# Fitting an antibody Fv to an AlpA family protein

Our starting design was an antibody Fv for which the prediction found no settled position on its target, an AlpA family phage regulatory protein from Acidovorax.

Target: MNHSPAFEGTLINRKTVQELTHKCPASIHNALNAKGPYFDPDFPRPIKLGMGRGNYWIEEEVRVWLAKQVALSRQPLRKGGAHN

Starting design: VH: DVQLQESGPSLVKPSQTLSLTCSVTGDSITSDGWSWIRKFPGNRLEYMGYVSQRGGTYYNPSLKSRISITRDTSKNQYYLDLNSVTTEDTATYYCANDDFDYWGQGTLVTVSA VL: DIVLTQSPATLSVTPGNSVSLSCRASQSVDDELHWYQQKSHESPRLLIKYASERDSGIPSRFSGSGSGTDFTLSINSVETEDFGMYFCQQDFDDAETFGGGTKLEIK

Predicted starting complex, target first:
């Protein structure tokens, strides 16, 4: 008998993402919109779980993104402006 | 599996506080956010506010400082307090989860002298 | 505030005919527009999410379209159990505004 590994992350909804990131709903939408000028390919993408309209995020991914933003904000600027 | 049930008074006098309870069964209230919505005579719906998974709150600016939403995780309940009610607060009050997938049956509250 | 304007306020239809219900937003809500049905003495029920996605168990005669500011709920071949109130609702911002509703009634 095979079974999937247990999921160990914490699922959070959009309003909790807003609390953690201090983003308003429009800012979250803009970060996820690949066609928009404010698209952030590193911003965690939501997942859907079953029925209903709820989008959920993995809290650990949001916190990794936050840590990256803190690190980028605290690095000296490099000549050429490249980012990893 | 998730069920919500509103309870509280059906009649409240003007200037008093309307206090309602939503009892949640089938899931822990810490696994979602929870909202209050009301339907006025004439069938208009108004979103009143919510309490998040982490206990943060949002309140509709139209209700400003009159509204308070709280929860008790040990009883698996969350609450609405609406202060200084007037007859214009007469409505059917619903509790619902954050995404409005699950709704209570609603409770009619009449504000009358 | 984002205002959702639903039209018509009342729509009379003979069962078997098709109808379209309109919801217009005062500013773009992208696809964060959802449709609910509320029959007499019942709680609202989610029909369409994200403008066009039917919720599980919703009959295929219901469909949604639109994005941005103009949205439509279509009911193909209305059945007698479809009569009641229909609401659009946005969650693009924290206000989570509902439209004023369209009453679908028997002609």
């Amino acid at each position: 008998m095979n079974h999937s590994p247990a999921f160990e992350g914490t699922l959070i909804n959009r309003k909790t993402v807003q609390e953690l990131t201090h983003k308003c709903p429009a800012s979250i939408h803009n970060a996820l919109n690949a066609k928009g000028p404010y698209f952030d390919p590193d911003f965690p993408r939501p997942i859907k779980l079953g029925m209903g309209r709820g989008n959920y995020w993995i809290e650990e991914e949001v916190r990794v993104w936050l840590a990256k933003q803190v690190a980028l904000s605290r690095q000296p600027l490099r000549k050429g402006g490249a980012h990893n | 599996d998730v069920q919500l049930q509103e309870s509280g008074p059906s009649l409240v006098k003007p200037s008093q506080t309307l206090s309602l309870t939503c009892s949640v069964t089938g899931d822990s209230i810490t696994s979602d956010g929870w909202s209050w919505i009301r339907k006025f005579p004439g069938n208009r719906l108004e979103y009143m506010g919510y309490v998040s998974q982490r206990g943060g709150t949002y309140y509709n600016p139209s209700l400003k400082s009159r509204i308070s939403i709280t929860r008790d995780t040990s009883k698996n309940q969350y609450y609405l307090d609406l202060n200084s009610v007037t007859t214009e607060d007469t409505a059917t009050y619903y509790c619902a989860n954050d995404d409005f997938d699950y709704w209570g049956q609603g409770t009619l509250v009449t504000v009358s002298a | 505030d984002i205002v959702l304007t639903q039209s018509p306020a009342t729509l009379s239809v003979t069962p078997g005919n098709s109808v379209s219900l309109s919801c217009r937003a005062s500013q773009s809500v992208d696809d964060e527009l959802h449709w609910y049905q509320q029959k007499s003495h019942e709680s609202p029920r989610l029909l369409i999410k994200y403008a066009s996605e039917r919720d599980s168990g919703i009959p295929s005669r219901f469909s949604g379209s639109g994005s941005g500011t103009d949205f439509t709920l279509s009911i193909n071949s209305v059945e007698t159990e479809d009569f009641g109130m229909y609401f659009c609702q946005q969650d693009f911002d924290d206000a989570e505004t509902f439209g004023g509703g369209t009453k679908l009634e028997i002609k």

Every structure here was computed, and each substitution's effect was inferred from those models rather than measured. H: and L: mark the binder's heavy and light chains, each numbered sequentially, and unprefixed residues belong to the target. We compared each design with the baseline, the best design up to that point.

## H:R54->A

Given H:R54->A in CDR-H2, the binder was predicted to bind worse. Neither version docked convincingly, so we had no contacts to explain why.

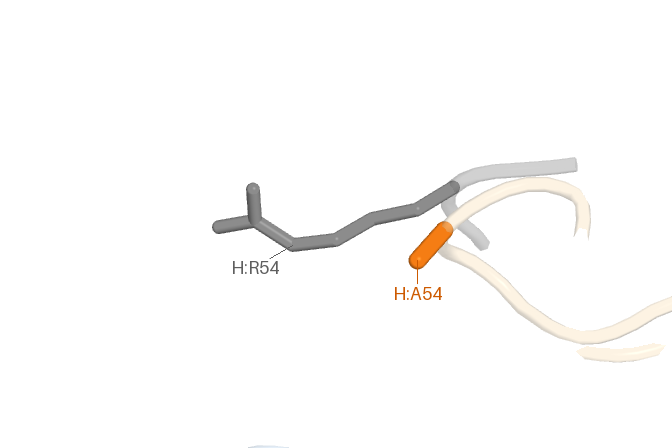
H:R54->A with the old binder laid onto the new pose, the old side chain gray, the new one orange, and no target residue (blue in these close-ups) near enough to draw. Only one of the repeated predictions is pictured each time, with dashes for its possible hydrogen bonds; a bond that most other predictions lack is treated as absent in the text.

## H:R54->Q and H:D98->M

According to the prediction, H:R54->Q with H:D98->M in CDR-H3 made the binder worse at holding the target. Two charges were gone, and the pose remained uncertain.

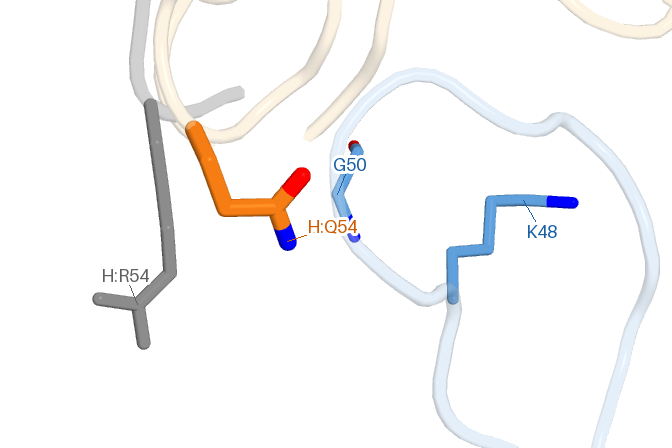
H:R54->Q near K48 and G50, with the old binder laid onto the new pose.

## H:R54->S, L:D55->N and L:D91->S

H:R54->S, L:D55->N and L:D91->S together yielded a looser predicted binder. They neutralized side chains in CDR-H2, CDR-L2 and CDR-L3, but again left us no reliable interface to interpret.

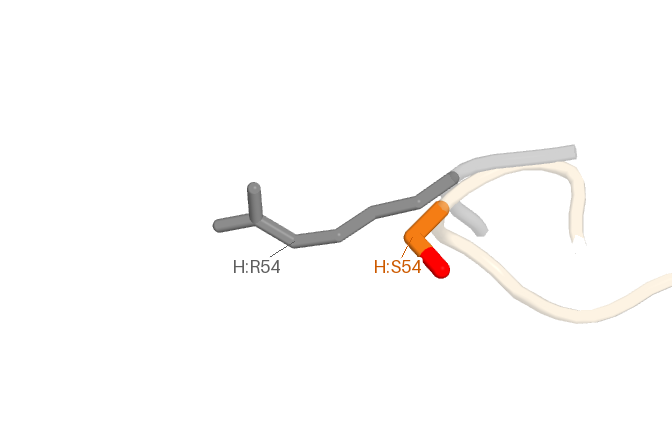
H:R54->S with the old binder laid onto the new pose and no target residue within drawing range.

## L:H34->E

For L:H34->E, the predicted outcome was a loss of affinity. This acid in CDR-L1 brought no dependable pose either, so the starting design remained our baseline.

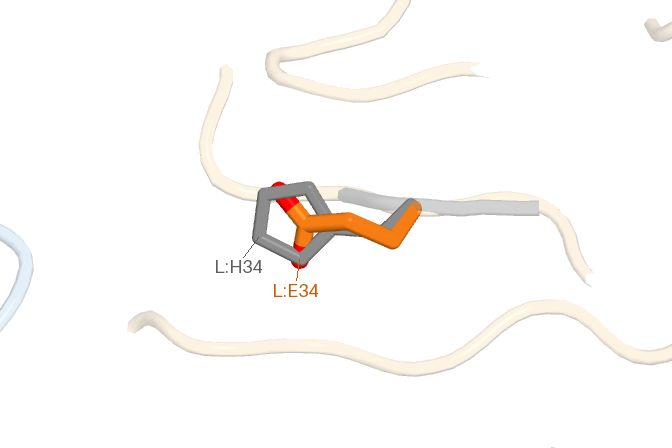
L:H34->E with the old binder laid onto the new pose and no target residue nearby.

## L:F92->R

With L:F92->R in CDR-L3, the binder was expected to bind more tightly. Now we had a pose to look at. The arginine rested against A26, made a backbone-to-backbone hydrogen bond with it, and also hydrogen-bonded to H29. A long polar side chain plausibly suited this helix because it could offer hydrogen bonds that phenylalanine's ring could not. This became the baseline.

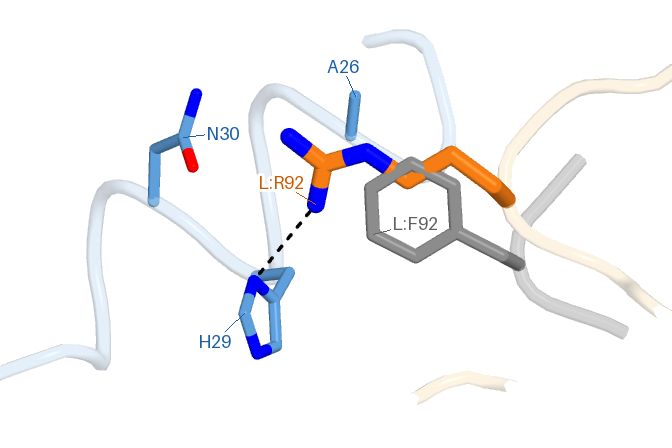
L:F92->R beside A26, H29 and N30.

## L:D94->E

Given L:D94->E, also in CDR-L3, the binder was predicted to bind worse. The aspartate had hydrogen-bonded to Q18 and leaned on P25. With glutamate, just one methylene longer, the pose became uncertain again, which suggested little spare room there.

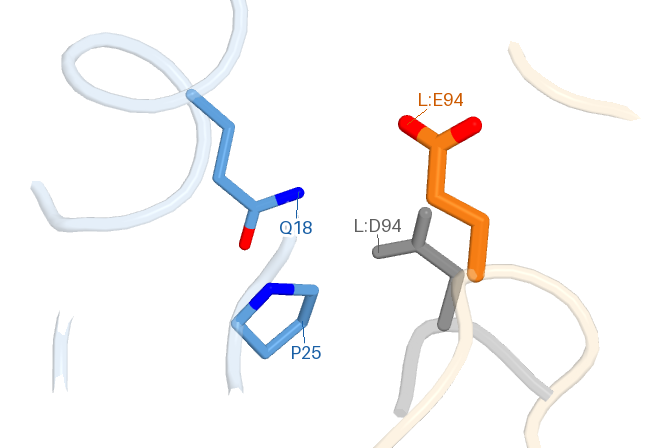
L:D94->E with Q18 and P25.

## H:S52->T, H:D99->E and H:F100->L

The prediction had H:S52->T, H:D99->E and H:F100->L making the binder better at holding the target. In CDR-H2, threonine kept serine's hydrogen bond to E19 and added packing against K15 and E19, presumably through its methyl group. In CDR-H3, the longer H:E99 reached N13 for a hydrogen bond and kept its backbone bond to R53, though it no longer packed there. H:L100, like the phenylalanine, only grazed R53.

Elsewhere, hydrogen bonds formed to E19, K15 and H29, while L:E96 lost a salt bridge to R14. We could not divide the credit, and all three substitutions went forward.

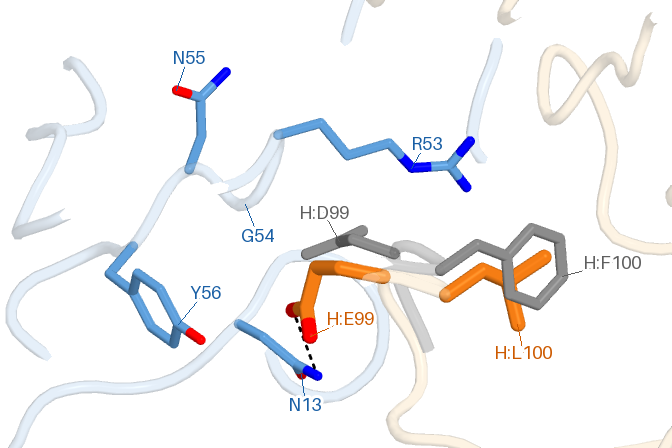
H:D99->E and H:F100->L with N13, R53, G54, N55 and Y56.

## L:D94->E

Applied to this updated baseline, L:D94->E yielded a looser predicted binder. This time the pose survived, so we could see the damage. The glutamate merely brushed Q18 and P25, without aspartate's hydrogen bond, and the bonds from H:E99 to N13 and L:Y36 to R53 also disappeared. In both backgrounds, the right charge at a different length seemed insufficient.

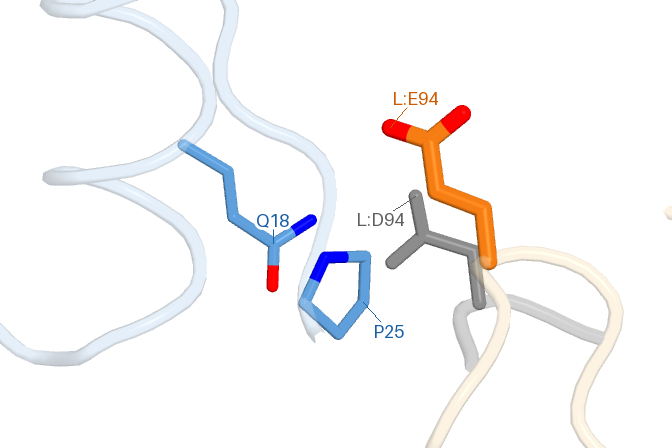
L:D94->E alongside Q18 and P25.

## H:G33->Y and L:K49->N

For H:G33->Y with L:K49->N, the predicted outcome was a large loss of affinity, and no trustworthy pose remained. The CDR-H1 glycine had lain just within reach of N13, where a ring may not have fitted. The framework lysine, although close to the like-charged K48, had hydrogen-bonded to the G52 backbone and packed against G52 and R53. Either substitution could have been responsible.

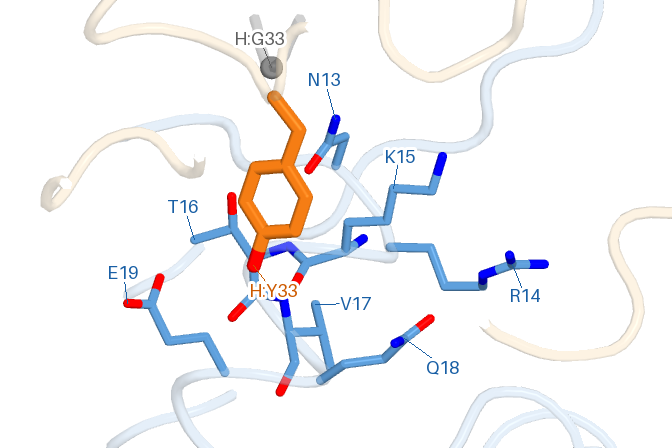
H:G33->Y laid onto the earlier design's pose, beside target residues N13 through E19.

## L:D55->L

With L:D55->L, the binder was expected to bind less tightly. This CDR-L2 aspartate had hydrogen-bonded to the G52 backbone. Leucine, whose side chain cannot do that, found no lasting contact. Heavy-chain bonds to Y56, K15 and R53 went too, so the aspartate may have helped steady the wider interface.

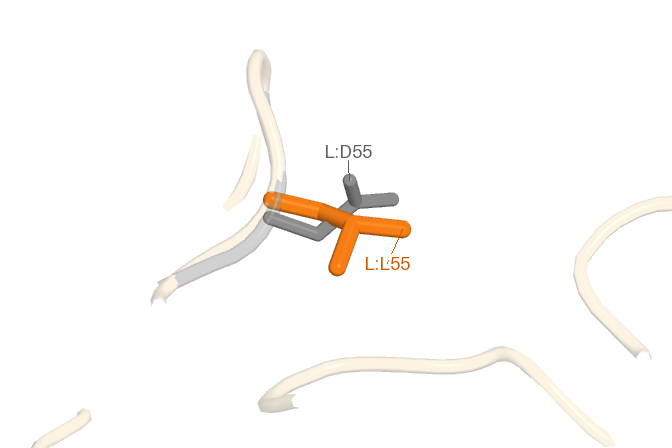
L:D55->L with the old binder laid onto the new pose and no target residue close enough to show.

## H:G33->D

Given H:G33->D, the binder was predicted to bind far worse. The glycine's light touch on N13 gave way to an unresolved pose, this time from a single substitution. Together with the tyrosine design, this suggested that the position mattered for the space it left open.

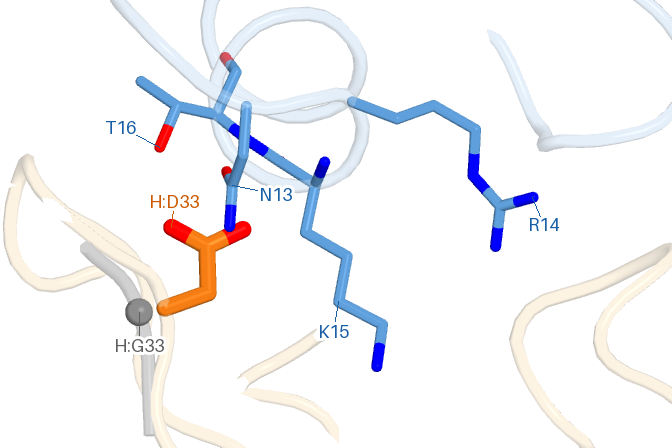
H:G33->D laid onto the earlier design's pose, with N13, R14, K15 and T16.

## H:R54->Y

According to the prediction, H:R54->Y made the binder better at holding the target. Arginine had formed a salt bridge with E59, but at the price of sitting near the positive R63. Tyrosine hydrogen-bonded to both and packed against T16, E19, L20 and E59. A neutral ring with a polar tip apparently suited this mixed patch, offering a broad surface that the earlier alanine, glutamine and serine lacked. We carried it forward.

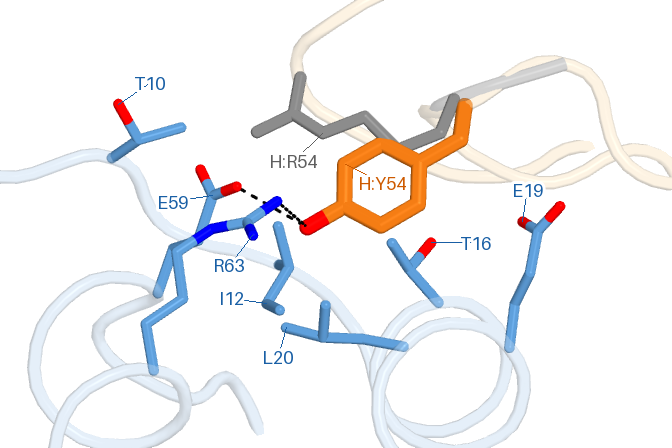
H:R54->Y among T10, I12, T16, E19, L20, E59 and R63.

## H:E99->D and L:D91->S

H:E99->D and L:D91->S, applied together, yielded a much looser predicted binder. The shorter heavy-chain acid still bonded to R53 and Y56 but no longer to N13. The serine kept a backbone bond to R14 but could not replace aspartate's salt bridges to R14 and R53. H:D32 also let go of N13 and Y56, and a new bridge from H:D98 to K15 did not compensate. Lost reach and lost charge were both plausible causes.

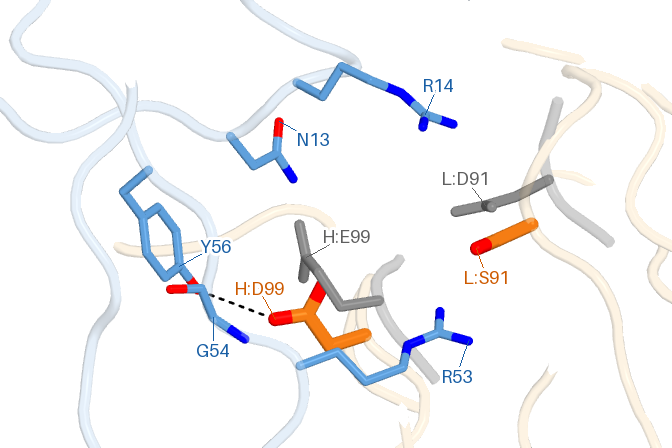
H:E99->D and L:D91->S with N13, R14, R53, G54 and Y56.

## H:Q53->L

For H:Q53->L in CDR-H2, the predicted outcome was lower affinity. Leucine preserved the packing on I12 and T16 and the backbone bond to T16. What it lacked was glutamine's amide, which had bonded to T16 and to the backbones of L11 and N13. Next door, H:Y54 lost its contacts with E19, L20 and R63. Filling the space was apparently only part of the job.

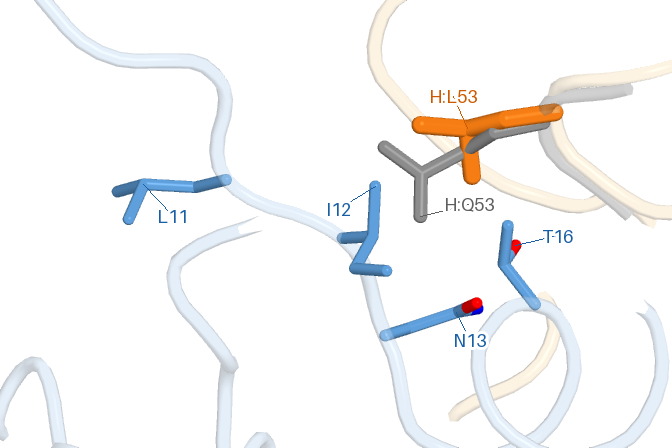
H:Q53->L with L11, I12, N13 and T16.

## H:Y54->L

With H:Y54->L, the binder was expected to bind less tightly. Leucine still lay against T16, E19 and L20, but gave up the packing on E59 and the hydrogen bonds to E59 and R63. Bonds to Q18 and R53 disappeared elsewhere. Tyrosine's reach and hydroxyl therefore seemed to matter beyond simple hydrophobic contact.

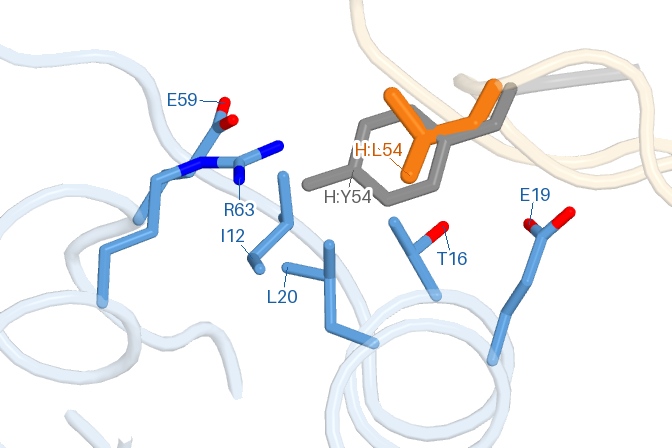
H:Y54->L among I12, T16, E19, L20, E59 and R63.

## L:D30->A and L:D93->E

Given L:D30->A and L:D93->E, the binder was predicted to bind better. In CDR-L1, alanine surrendered a hydrogen bond and most of the contact with H29. In CDR-L3, glutamate only skimmed P25, as aspartate had. Elsewhere, L:D94 gained a salt bridge to K15 and L:R92 regained its backbone bond to A26, while heavy-chain bonds to K15, Q18 and E19 were lost. These contacts did not clearly explain the gain, but both substitutions were kept.

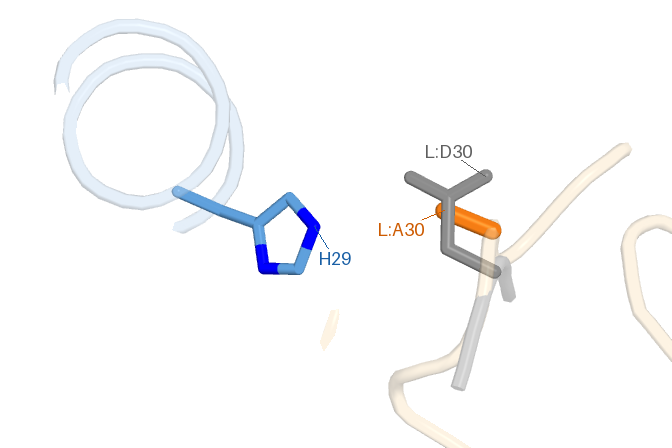
L:D30->A beside H29.

## What the predictions favored

That design was the best overall, with a confidently modelled interface and far better predicted binding than the start. It carried H:S52->T, H:R54->Y, H:D99->E, H:F100->L, L:D30->A, L:F92->R and L:D93->E.

Final design: VH: DVQLQESGPSLVKPSQTLSLTCSVTGDSITSDGWSWIRKFPGNRLEYMGYVTQYGGTYYNPSLKSRISITRDTSKNQYYLDLNSVTTEDTATYYCANDELDYWGQGTLVTVSA VL: DIVLTQSPATLSVTPGNSVSLSCRASQSVADELHWYQQKSHESPRLLIKYASERDSGIPSRFSGSGSGTDFTLSINSVETEDFGMYFCQQDREDAETFGGGTKLEIK

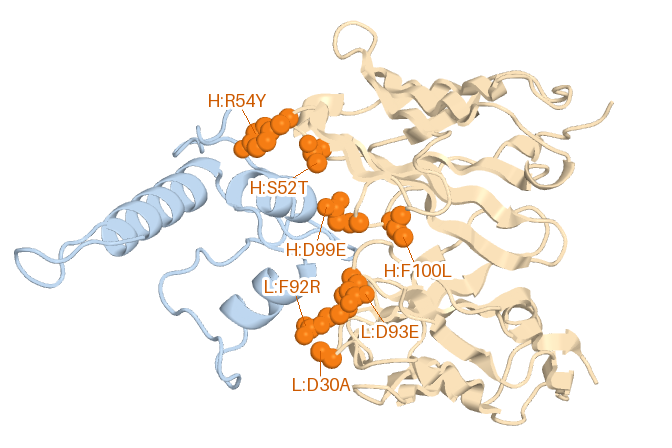
The whole final complex, with the target pale blue, the binder pale orange and side chains that differ from the start as orange spheres.

So what did this target want? The predictions favored acids facing its basic residues, with L:D91, L:D94 and L:E96 pairing among R14, K15 and R53. Around N13 and Y56 they favored H:D32 and a long acid at H:99, though that length was never tested alone. The G52 and R53 loop was held by L:D55, H:D101 and L:H34, with help from light-chain framework residues.

Along the T16 helix, they favored side chains that both packed and hydrogen-bonded: threonine at H:52, glutamine at H:53 and tyrosine at H:54. Near A26 and N30, they preferred arginine to phenylalanine at L:92. They argued against adding a side chain at H:G33, lengthening L:D94, or trading the polar groups at H:53, H:54 and L:55 for leucine.